User: What is the target, and where does the binder sit on it?

Target sequence: MKSRDSKSQSKNDLNQFSGAAALFESEAIDLIERIEAFPKYASRQSIAKFLTKYEIFKKILGVNGSIVECGALHGAGTLTWAKLSAIFEPANHTRKVFSFDTFEGFPSVHENDSAKGTFNQMHVGGLTGSSEESVRRAIEVFDMNRPISHIAKVELVKGDIMQTADAFVEANPHLVVALLYLDFDLYEPTKKALEVFLPKMPKGSIIVFDELNAQIFPGETRAVDEVVGLRNLKIERFPFDSYVSYAQL

Starting minibinder, 88 residues: GKERRFLKQLAEFQPEEHREKVKNLTIEQLKEIMKRLALLRSSRFQEIMEGVEKAETEEDFRALGFSLAQLVYKTGKLPAFLYAVEEA

Structure prediction before any mutation:
């Protein structure tokens, strides 16, 4: 492939982002019709993220266990996993989606989340941004026509995973984890999620990394290397997704 | 001021060759860049900007700088962001 001037490609991306937003905002088509026509409006990158989740979900169809998503502030990933399960295995009432998030505020940033190692921690409760109610309403709407909807599919685990993960596993001794999605992007919560959930993951289950090998966000890589060792994982990615990688155990 | 402290922290979460230009942005330039990325109206971006006004410690500004860098990265827009920064 001929190397193009990177400035030209980035300029075209900026134009495309603006154009896509303007297209959606100026469209006369009814809002619900626009949502159902999502491939017309969604970015190529957003579609690639969905394709990645679809391909990974296919790999766990034959694997027993639930999905644990770490980092679910706005719920798009949470509902994606739930919908994939409802589409491909409508009778499988034992595969649940558990989503861990504070659903508020800004994260604490550890020294291992910085290339320079500077310690930083933001005070809890000083900022807004809770999305919990929005995600709960989305789950309720999803459940209105979901097969076997009298059995919950999605459960939100609100709070700091440094406290909630241990309590959750203790309260759920039956838990088997077929898919662990790491989307905190931060050293400490990623490390905690791995320490608590990895022992619950059978052979054939999948760990998904949202920000592995990211120069500007070393925290996830450091946590994975510390708890598991990068050399002990077959870390793969799809050619169409520059960000998400996974390891089938 | 608070805006300078925020931009200094944001720069620390950028590739080394771009840090100086990010650090030297004005908030108005940052907002124009975010508009070009179609992220100006993002609920997360608005929360970050409100947070800058409320921030008091270096820890606050670092968390906010991290959060903006994260928003740009996770939306797949880092190359375009850096291009727009270099144009500014």
């Amino acid at each position: 492939m001929k190397s193009r001037d990177s400035k030209s490609q980035s300029k075209n991306d900026l134009n495309q982002f603006s154009g896509a937003a303007a297209l959606f905002e100026s469209e006369a088509i009814d809002l619900i019709e626009r949502i159902e026509a999502f491939p017309k409006y969604a970015s190529r990158q957003s579609i690639a993220k969905f394709l990645t989740k679809y391909e990974i979900f296919k790999k766990i169809l034959g694997v027993n266990g639930s999905i644990v998503e770490c980092g679910a502030l706005h719920g798009a990933g949470t509902l994606t996993w739930a919908k994939l399960s409802a589409i491909f295995e409508p009778a499988n009432h034992t595969r649940k989606v558990f989503s861990f998030d504070t659903f508020e505020g800004f994260p604490s940033v550890h020294e291992n989340d910085s290339a320079k190692g500077t310690f930083n921690q933001m005070h809890v409760g000083g900022l807004t941004g809770s999305s919990e109610e929005s995600v709960r309403r989305a789950i309720e709407v999803f459940d209105m026509n979901r097969p076997i909807s009298h059995i919950a599919k999605v459960e939100l685990v609100k709070g700091d995973i440094m406290q909630t993960a241990d309590a959750f596993v203790e309260a759920n001794p039956h838990l088997v984890v077929a898919l662990l999605y790491l989307d905190f992007d931060l050293y400490e919560p990623t490390k905690k999620a791995l320490e608590v959930f990895l022992p619950k993951m059978p052979k054939g289950s999948i760990i998904v990394f949202d920000e592995l090998n990211a120069q500007i966000f070393p925290g996830e890589t450091r946590a994975v290397d510390e708890v598991v060792g990068l050399r002990n994982l077959k870390i793969e990615r799809f050619p169409f997704d520059s960000y998400v990688s996974y390891a089938q155990l | 001021g608070k805006e300078r402290r925020f931009l200094k922290q944001l720069a620390e979460f950028q590739p080394e060759e771009h840090r100086e230009k990010v650090k030297n942005l004005t908030i108005e330039q940052l907002k124009e860049i975010m508009k070009r990325l179609a992220l100006l109206r993002s609920s997360r971006f608005q929360e970050i900007m409100e947070g800058v006004e409320k921030a008091e410690t270096e820890e606050d500004f670092r968390a906010l700088g991290f959060s903006l860098a994260q928003l740009v990265y996770k939306t797949g827009k880092l190359p375009a962001f850096l291009y727009a920064v270099e144009e500014a």

Model: The target is 8-demethyl-8-(2,3-dimethoxy-alpha-L-rhamnosyl)-tetracenomycin-C 4'-O-methyltransferase. Its site includes a helix bearing Leu14 and Phe17, loops presenting Phe106, Ile216 and Phe217, and an acidic cluster of Asp183, Asp185, Asp210 and Glu211. The binder's fifth helix meets the loops and acids, while its third and sixth meet the target helix. All structures and binding effects here are computed estimates that only experiments could confirm. Each design builds on the best so far, the template.

User: What happens with phenylalanine in place of the binder's Gln70 and glutamate in place of Tyr83?

Model: The result is a large predicted loss. In the template, Gln70 hydrogen-bonds to target Asp185, and Tyr83 rests against target Ser10, Lys11 and Leu14. The new design cannot be placed reliably, so its contacts are unknown and neither swap can be singled out.

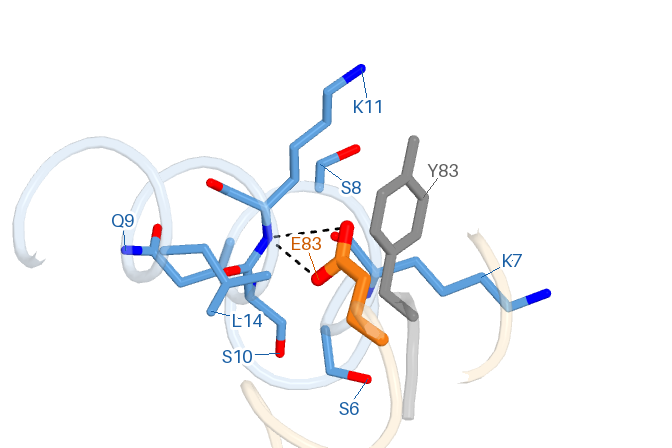
Glutamate (orange) in place of Tyr83 (gray), with target residues including Ser10, Lys11 and Leu14 in blue. Only one of the repeated predictions is pictured each time, with dashes for its possible hydrogen bonds; some don't hold up in repeat predictions, and the text doesn't count them.

User: And glycine in place of Leu37, with glutamate in place of Lys54?

Model: Predicted binding is about the same, so the template stays. Glycine gives up most of leucine's contact with target Leu14 and Phe17, while neither residue at position 54 steadily touches the target. The contacts don't explain this tolerance.

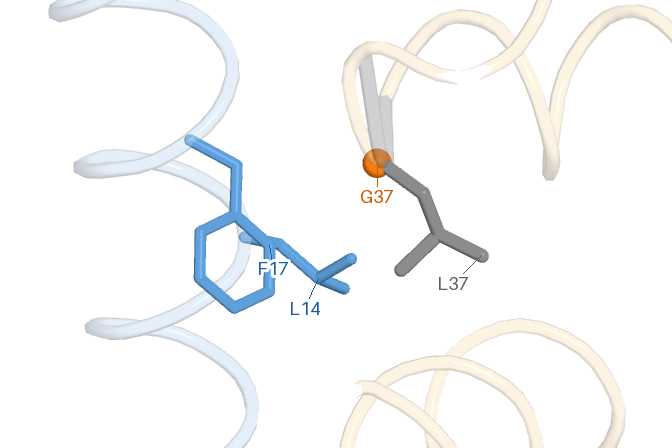
Glycine in place of Leu37, beside target Leu14 and Phe17.

User: What about arginine in place of Ala38 and lysine in place of Glu47?

Model: This pair is predicted to impair binding. Ala38 sits against target Phe17, and Glu47 grazes target Phe106. Arginine may be too bulky for alanine's spot, but without a dependable model of the new complex, that is a guess.

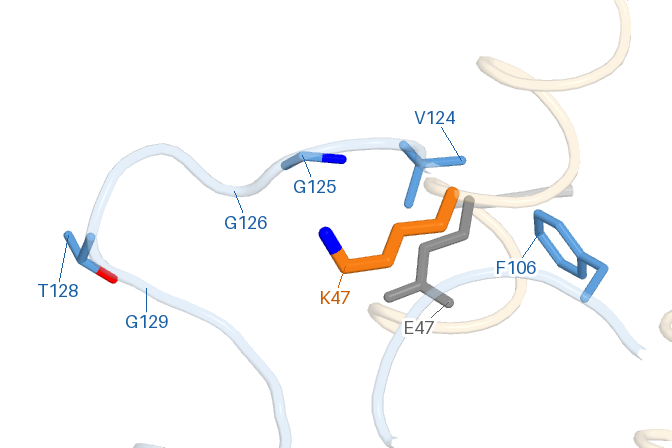
Lysine in place of Glu47, near target Phe106, Val124 and Gly129.

User: Threonine in place of Tyr83 and serine in place of Ala84?

Model: Together they are expected to reduce affinity sharply. The swaps remove the ring lying along the target helix and add a hydroxyl where Ala84 brushes target Leu14. That could weaken a hydrophobic patch, though the new arrangement is too uncertain to read.

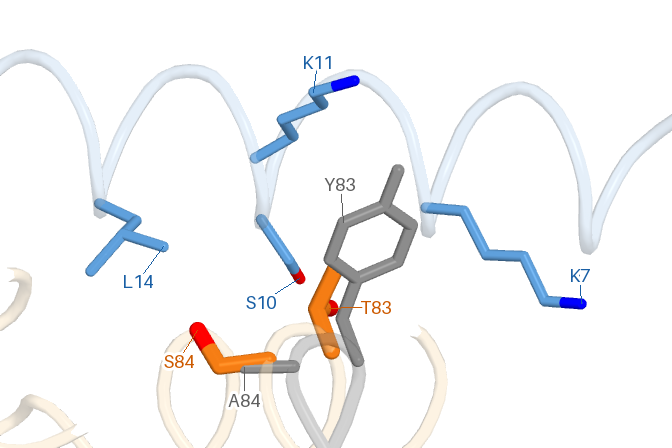
Threonine in place of Tyr83 and serine in place of Ala84, with target Ser10, Lys11 and Leu14.

User: Suppose threonine in place of Tyr83 comes with proline in place of Ser67.

Model: That is computed to be roughly neutral, and the template stands. Pro67 keeps serine's contact with target Phe106, while Thr83 retains only target Ser10. Since threonine is tolerated here, the previous loss may stem from Ser84 or that pairing, unless proline compensates.

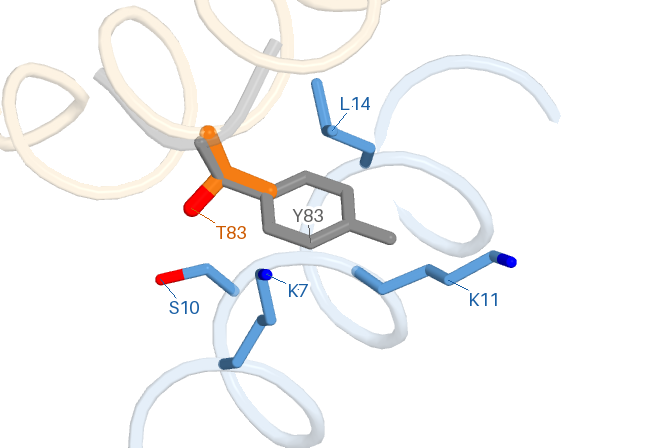
Threonine in place of Tyr83, with target Lys7, Ser10, Lys11 and Leu14.

User: How about arginine in place of Glu59 and lysine in place of Gln70?

Model: Expected affinity hardly moves, so neither is kept. Lys70 hydrogen-bonds to the backbone of target Asp185 and adds a salt bridge to Glu211. Arg59 trades a backbone hydrogen bond with target Asn120 for contact with Met122, which binder Asp60 and Leu64 lose. These changes may cancel.

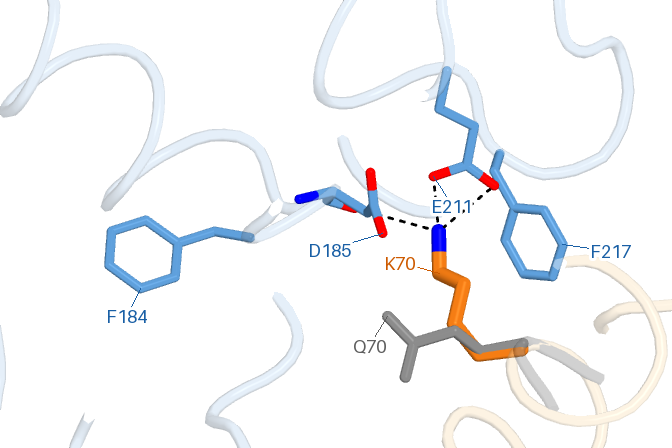
Lysine in place of Gln70, among target Asp185, Glu211 and Phe217.

User: Glutamate in place of Arg44, plus arginine in place of Gln70?

Model: No real change is predicted, and the template remains. Arg70 forms salt bridges with target Asp183 and Asp185, while position 44 shifts from target Phe106 to Leu73. Binder Lys74 loses its hydrogen bond with target Lys49 and sits near that residue's positive charge, possibly offsetting the new bridges.

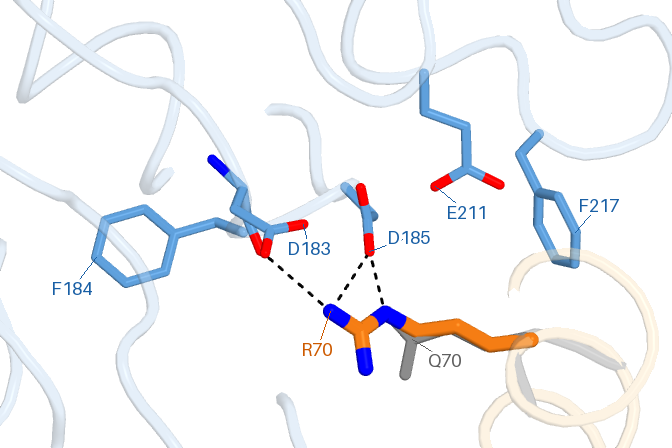
Arginine in place of Gln70, with target Asp183, Asp185 and Glu211.

User: What follows from alanine in place of Gln14 and arginine in place of Gly76?

Model: A predicted gain, making this design the template. Gly76 only skims target Tyr243, whereas Arg76 reaches from its loop to lie against target Gln45, Lys49 and Tyr243. Position 14 has marginal contact with target Ile216 either way. The added packing is a plausible cause, although the swaps are not tested separately.

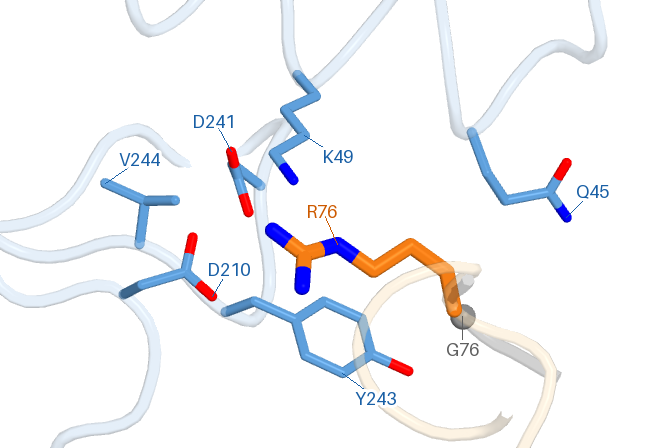
Arginine in place of Gly76, with target Gln45, Lys49, Asp241 and Tyr243.

User: Phenylalanine in place of Glu47 and threonine in place of Ala69?

Model: Computed binding stays level, so neither carries forward. Phe47 settles against target Gly105, Phe106 and Leu127, a surface glutamate scarcely reaches, and Thr69 touches target Ile216 as well as Phe217. Binder Phe13 and Ala38 lose packing elsewhere, perhaps balancing the additions.

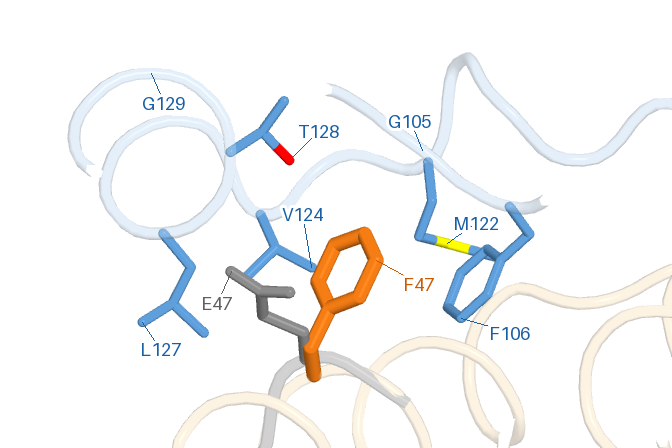
Phenylalanine in place of Glu47, beside target Gly105, Phe106 and Leu127.

User: What about glutamate in place of Asp60 with arginine in place of Gln70?

Model: This design is predicted to improve binding and becomes the template. The longer Glu60 makes fuller contact with target Met122 and Val124. Arg70 replaces glutamine's hydrogen bond to target Asp185 with a salt bridge and bonds to the backbone of Asp183. Positive charge seems suited to these acids, but the earlier design with Arg70 comes out neutral, so context probably matters.

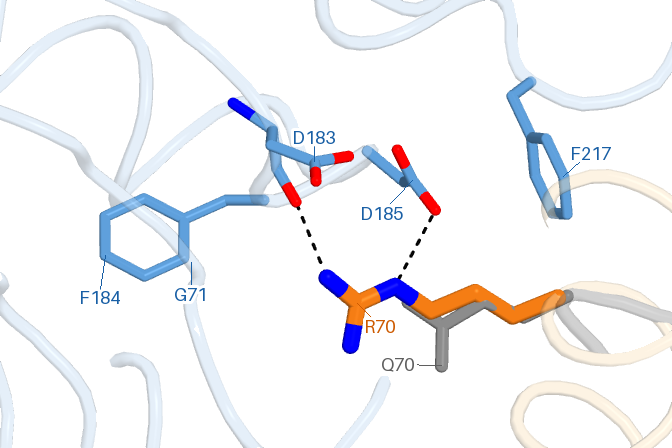
Arginine in place of Gln70, with target Asp183, Phe184 and Asp185.

User: And aspartate in place of Glu60, asparagine in place of Arg70 and glutamate in place of Leu78?

Model: The combination is computed to be strongly unfavorable. Asp60 falls back from target Met122 and Val124. Asn70 hydrogen-bonds to target Asp185 and Glu211 but cannot form a salt bridge. Glu78 exchanges leucine's hydrophobic contact with target Ile216 for a hydrogen bond and packing with Tyr243. The new polar contacts apparently fail to make up for what is lost.

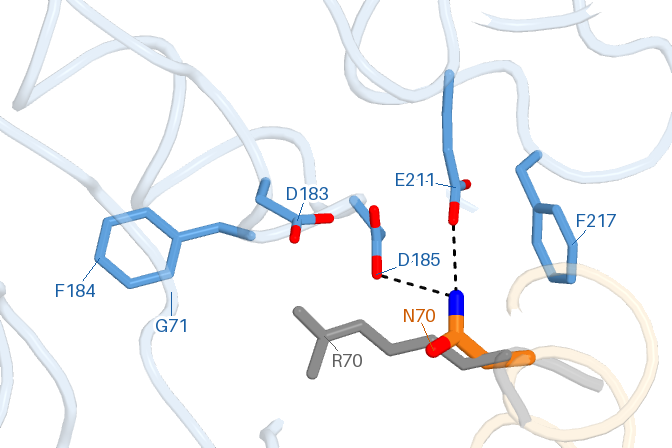
Asparagine in place of Arg70, among target Asp183, Asp185 and Glu211.

User: Phenylalanine in place of Lys54, serine in place of Glu59 and leucine in place of Ala63?

Model: These are expected to reduce affinity. Leu63 extends beyond target Phe106 to Phe119, Gln121 and Met122. However, Ser59 loses target Met122, position 54 moves from target Gly125 and Leu127 to Val124, and binder Glu60 loses its own contact there. The larger side chains may displace useful neighbors.

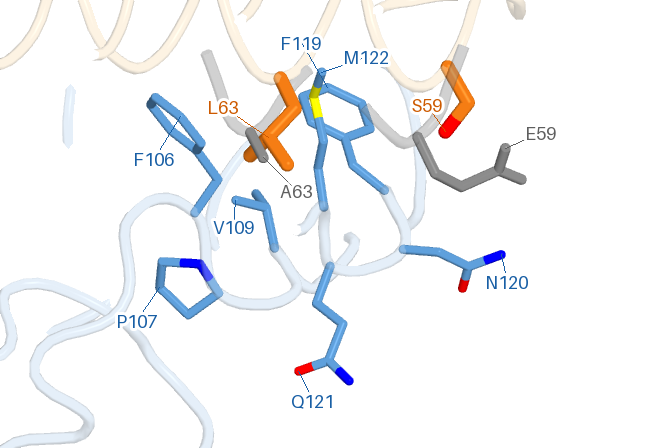
Leucine in place of Ala63 and serine in place of Glu59, with target Phe106, Phe119 and Met122.

User: How do lysine in place of Glu12, alanine in place of Lys31 and aspartate in place of Pro79 fare?

Model: They are computed to be favorable, and all three join the template. Positions 12 and 31 have no stable target contact before or after, and position 79 still only brushes target Ser10. Elsewhere, binder Arg70 gains a salt bridge to target Asp183, but the swapped residues' own contacts don't explain the result.

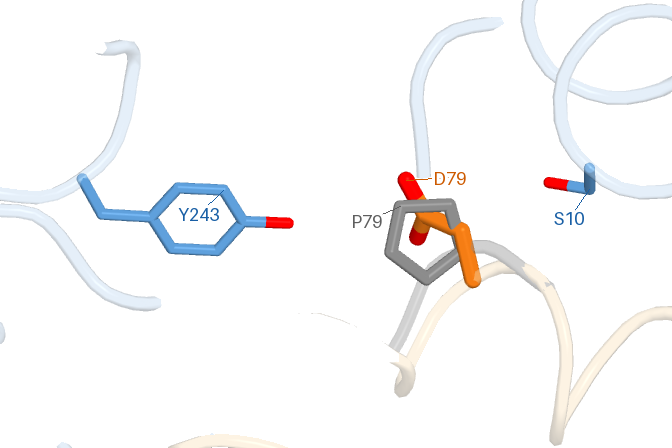
Aspartate in place of Pro79, with target Ser10 and Tyr243.

User: Tyrosine in place of Glu47, serine in place of Glu50 and alanine in place of Arg62?

Model: That brings a predicted loss. Tyr47 adds hydrogen bonds to the target backbone at Gly105 and Gly129, and Ser50 closes in on target Leu127. Yet Ala62 gives up arginine's backbone hydrogen bond to target Val109 and its packing along Val109, His110 and Glu111. Binder Arg44 also loses target Gly105 and Phe106, suggesting that tyrosine competes for the same surface.

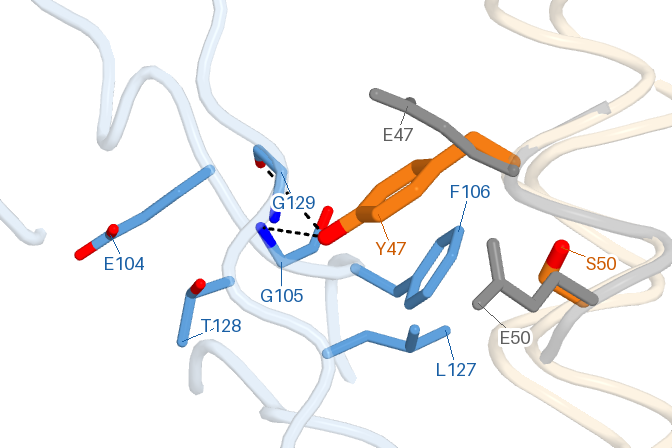
Tyrosine in place of Glu47 and serine in place of Glu50, with target Gly105, Phe106, Leu127 and Gly129.

User: What about phenylalanine in place of both Leu37 and Tyr73?

Model: This is predicted to impair binding severely. Phe37 keeps leucine's contacts with target Leu14 and Phe17. Tyr73 touches target Glu211, Ala214, Ile216, Phe217 and Tyr243, but Phe73 retains only Ile216, and binder Lys74 loses its salt bridge to target Glu211. The hydroxyl may help seat the ring at this partly polar spot, though an effect of Phe37 cannot be excluded.

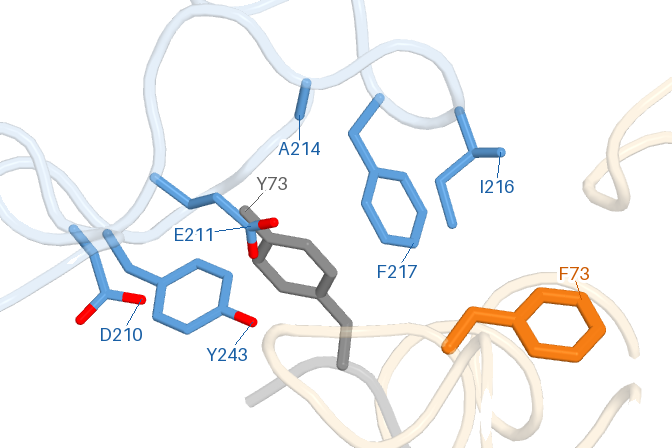
Phenylalanine in place of Tyr73, with target Glu211, Ile216, Phe217 and Tyr243.

User: Which design is best overall?

Model: The current template, carrying Lys12, Ala14, Ala31, Glu60, Arg70, Arg76 and Asp79. It shows a large predicted gain over the start, and its interface is modelled with confidence.

Final sequence: GKERRFLKQLAKFAPEEHREKVKNLTIEQLAEIMKRLALLRSSRFQEIMEGVEKAETEEEFRALGFSLARLVYKTRKLDAFLYAVEEA

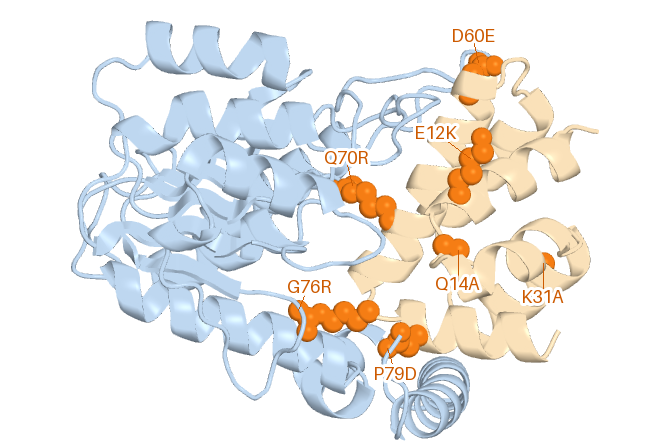
The final complex, with the target pale blue, the binder pale orange and side chains that differ from the start as orange spheres.

User: So what does this target want from a binder?

Model: The predictions favor long, positive side chains facing the target's acidic cluster, as binder Arg70 and Lys74 provide, with Arg76 lying against target Tyr243 and pairing with Asp241. Nearby they favor aromatic and hydrophobic packing, with binder Phe66 and Tyr73 against target Phe217 and binder Leu78 against target Ile216. Binder Arg44, Glu60 and Arg62 supply the reach to meet the target loop from Gly105 to Val124. Binder Leu37, Ala80, Tyr83 and Ala84 give target Leu14 a largely nonpolar cover, although positions 37 and 83 can accept smaller residues.

Because the swaps come in groups, the cautions are inferences. The predictions disfavor designs that remove the charge at binder position 70, drop the hydroxyl of Tyr73, shorten Arg62, or put polar or charged side chains at positions 38, 78 or 84. Extra bulk at positions 47 or 63 adds contacts while others disappear, and none of those designs brings a predicted gain.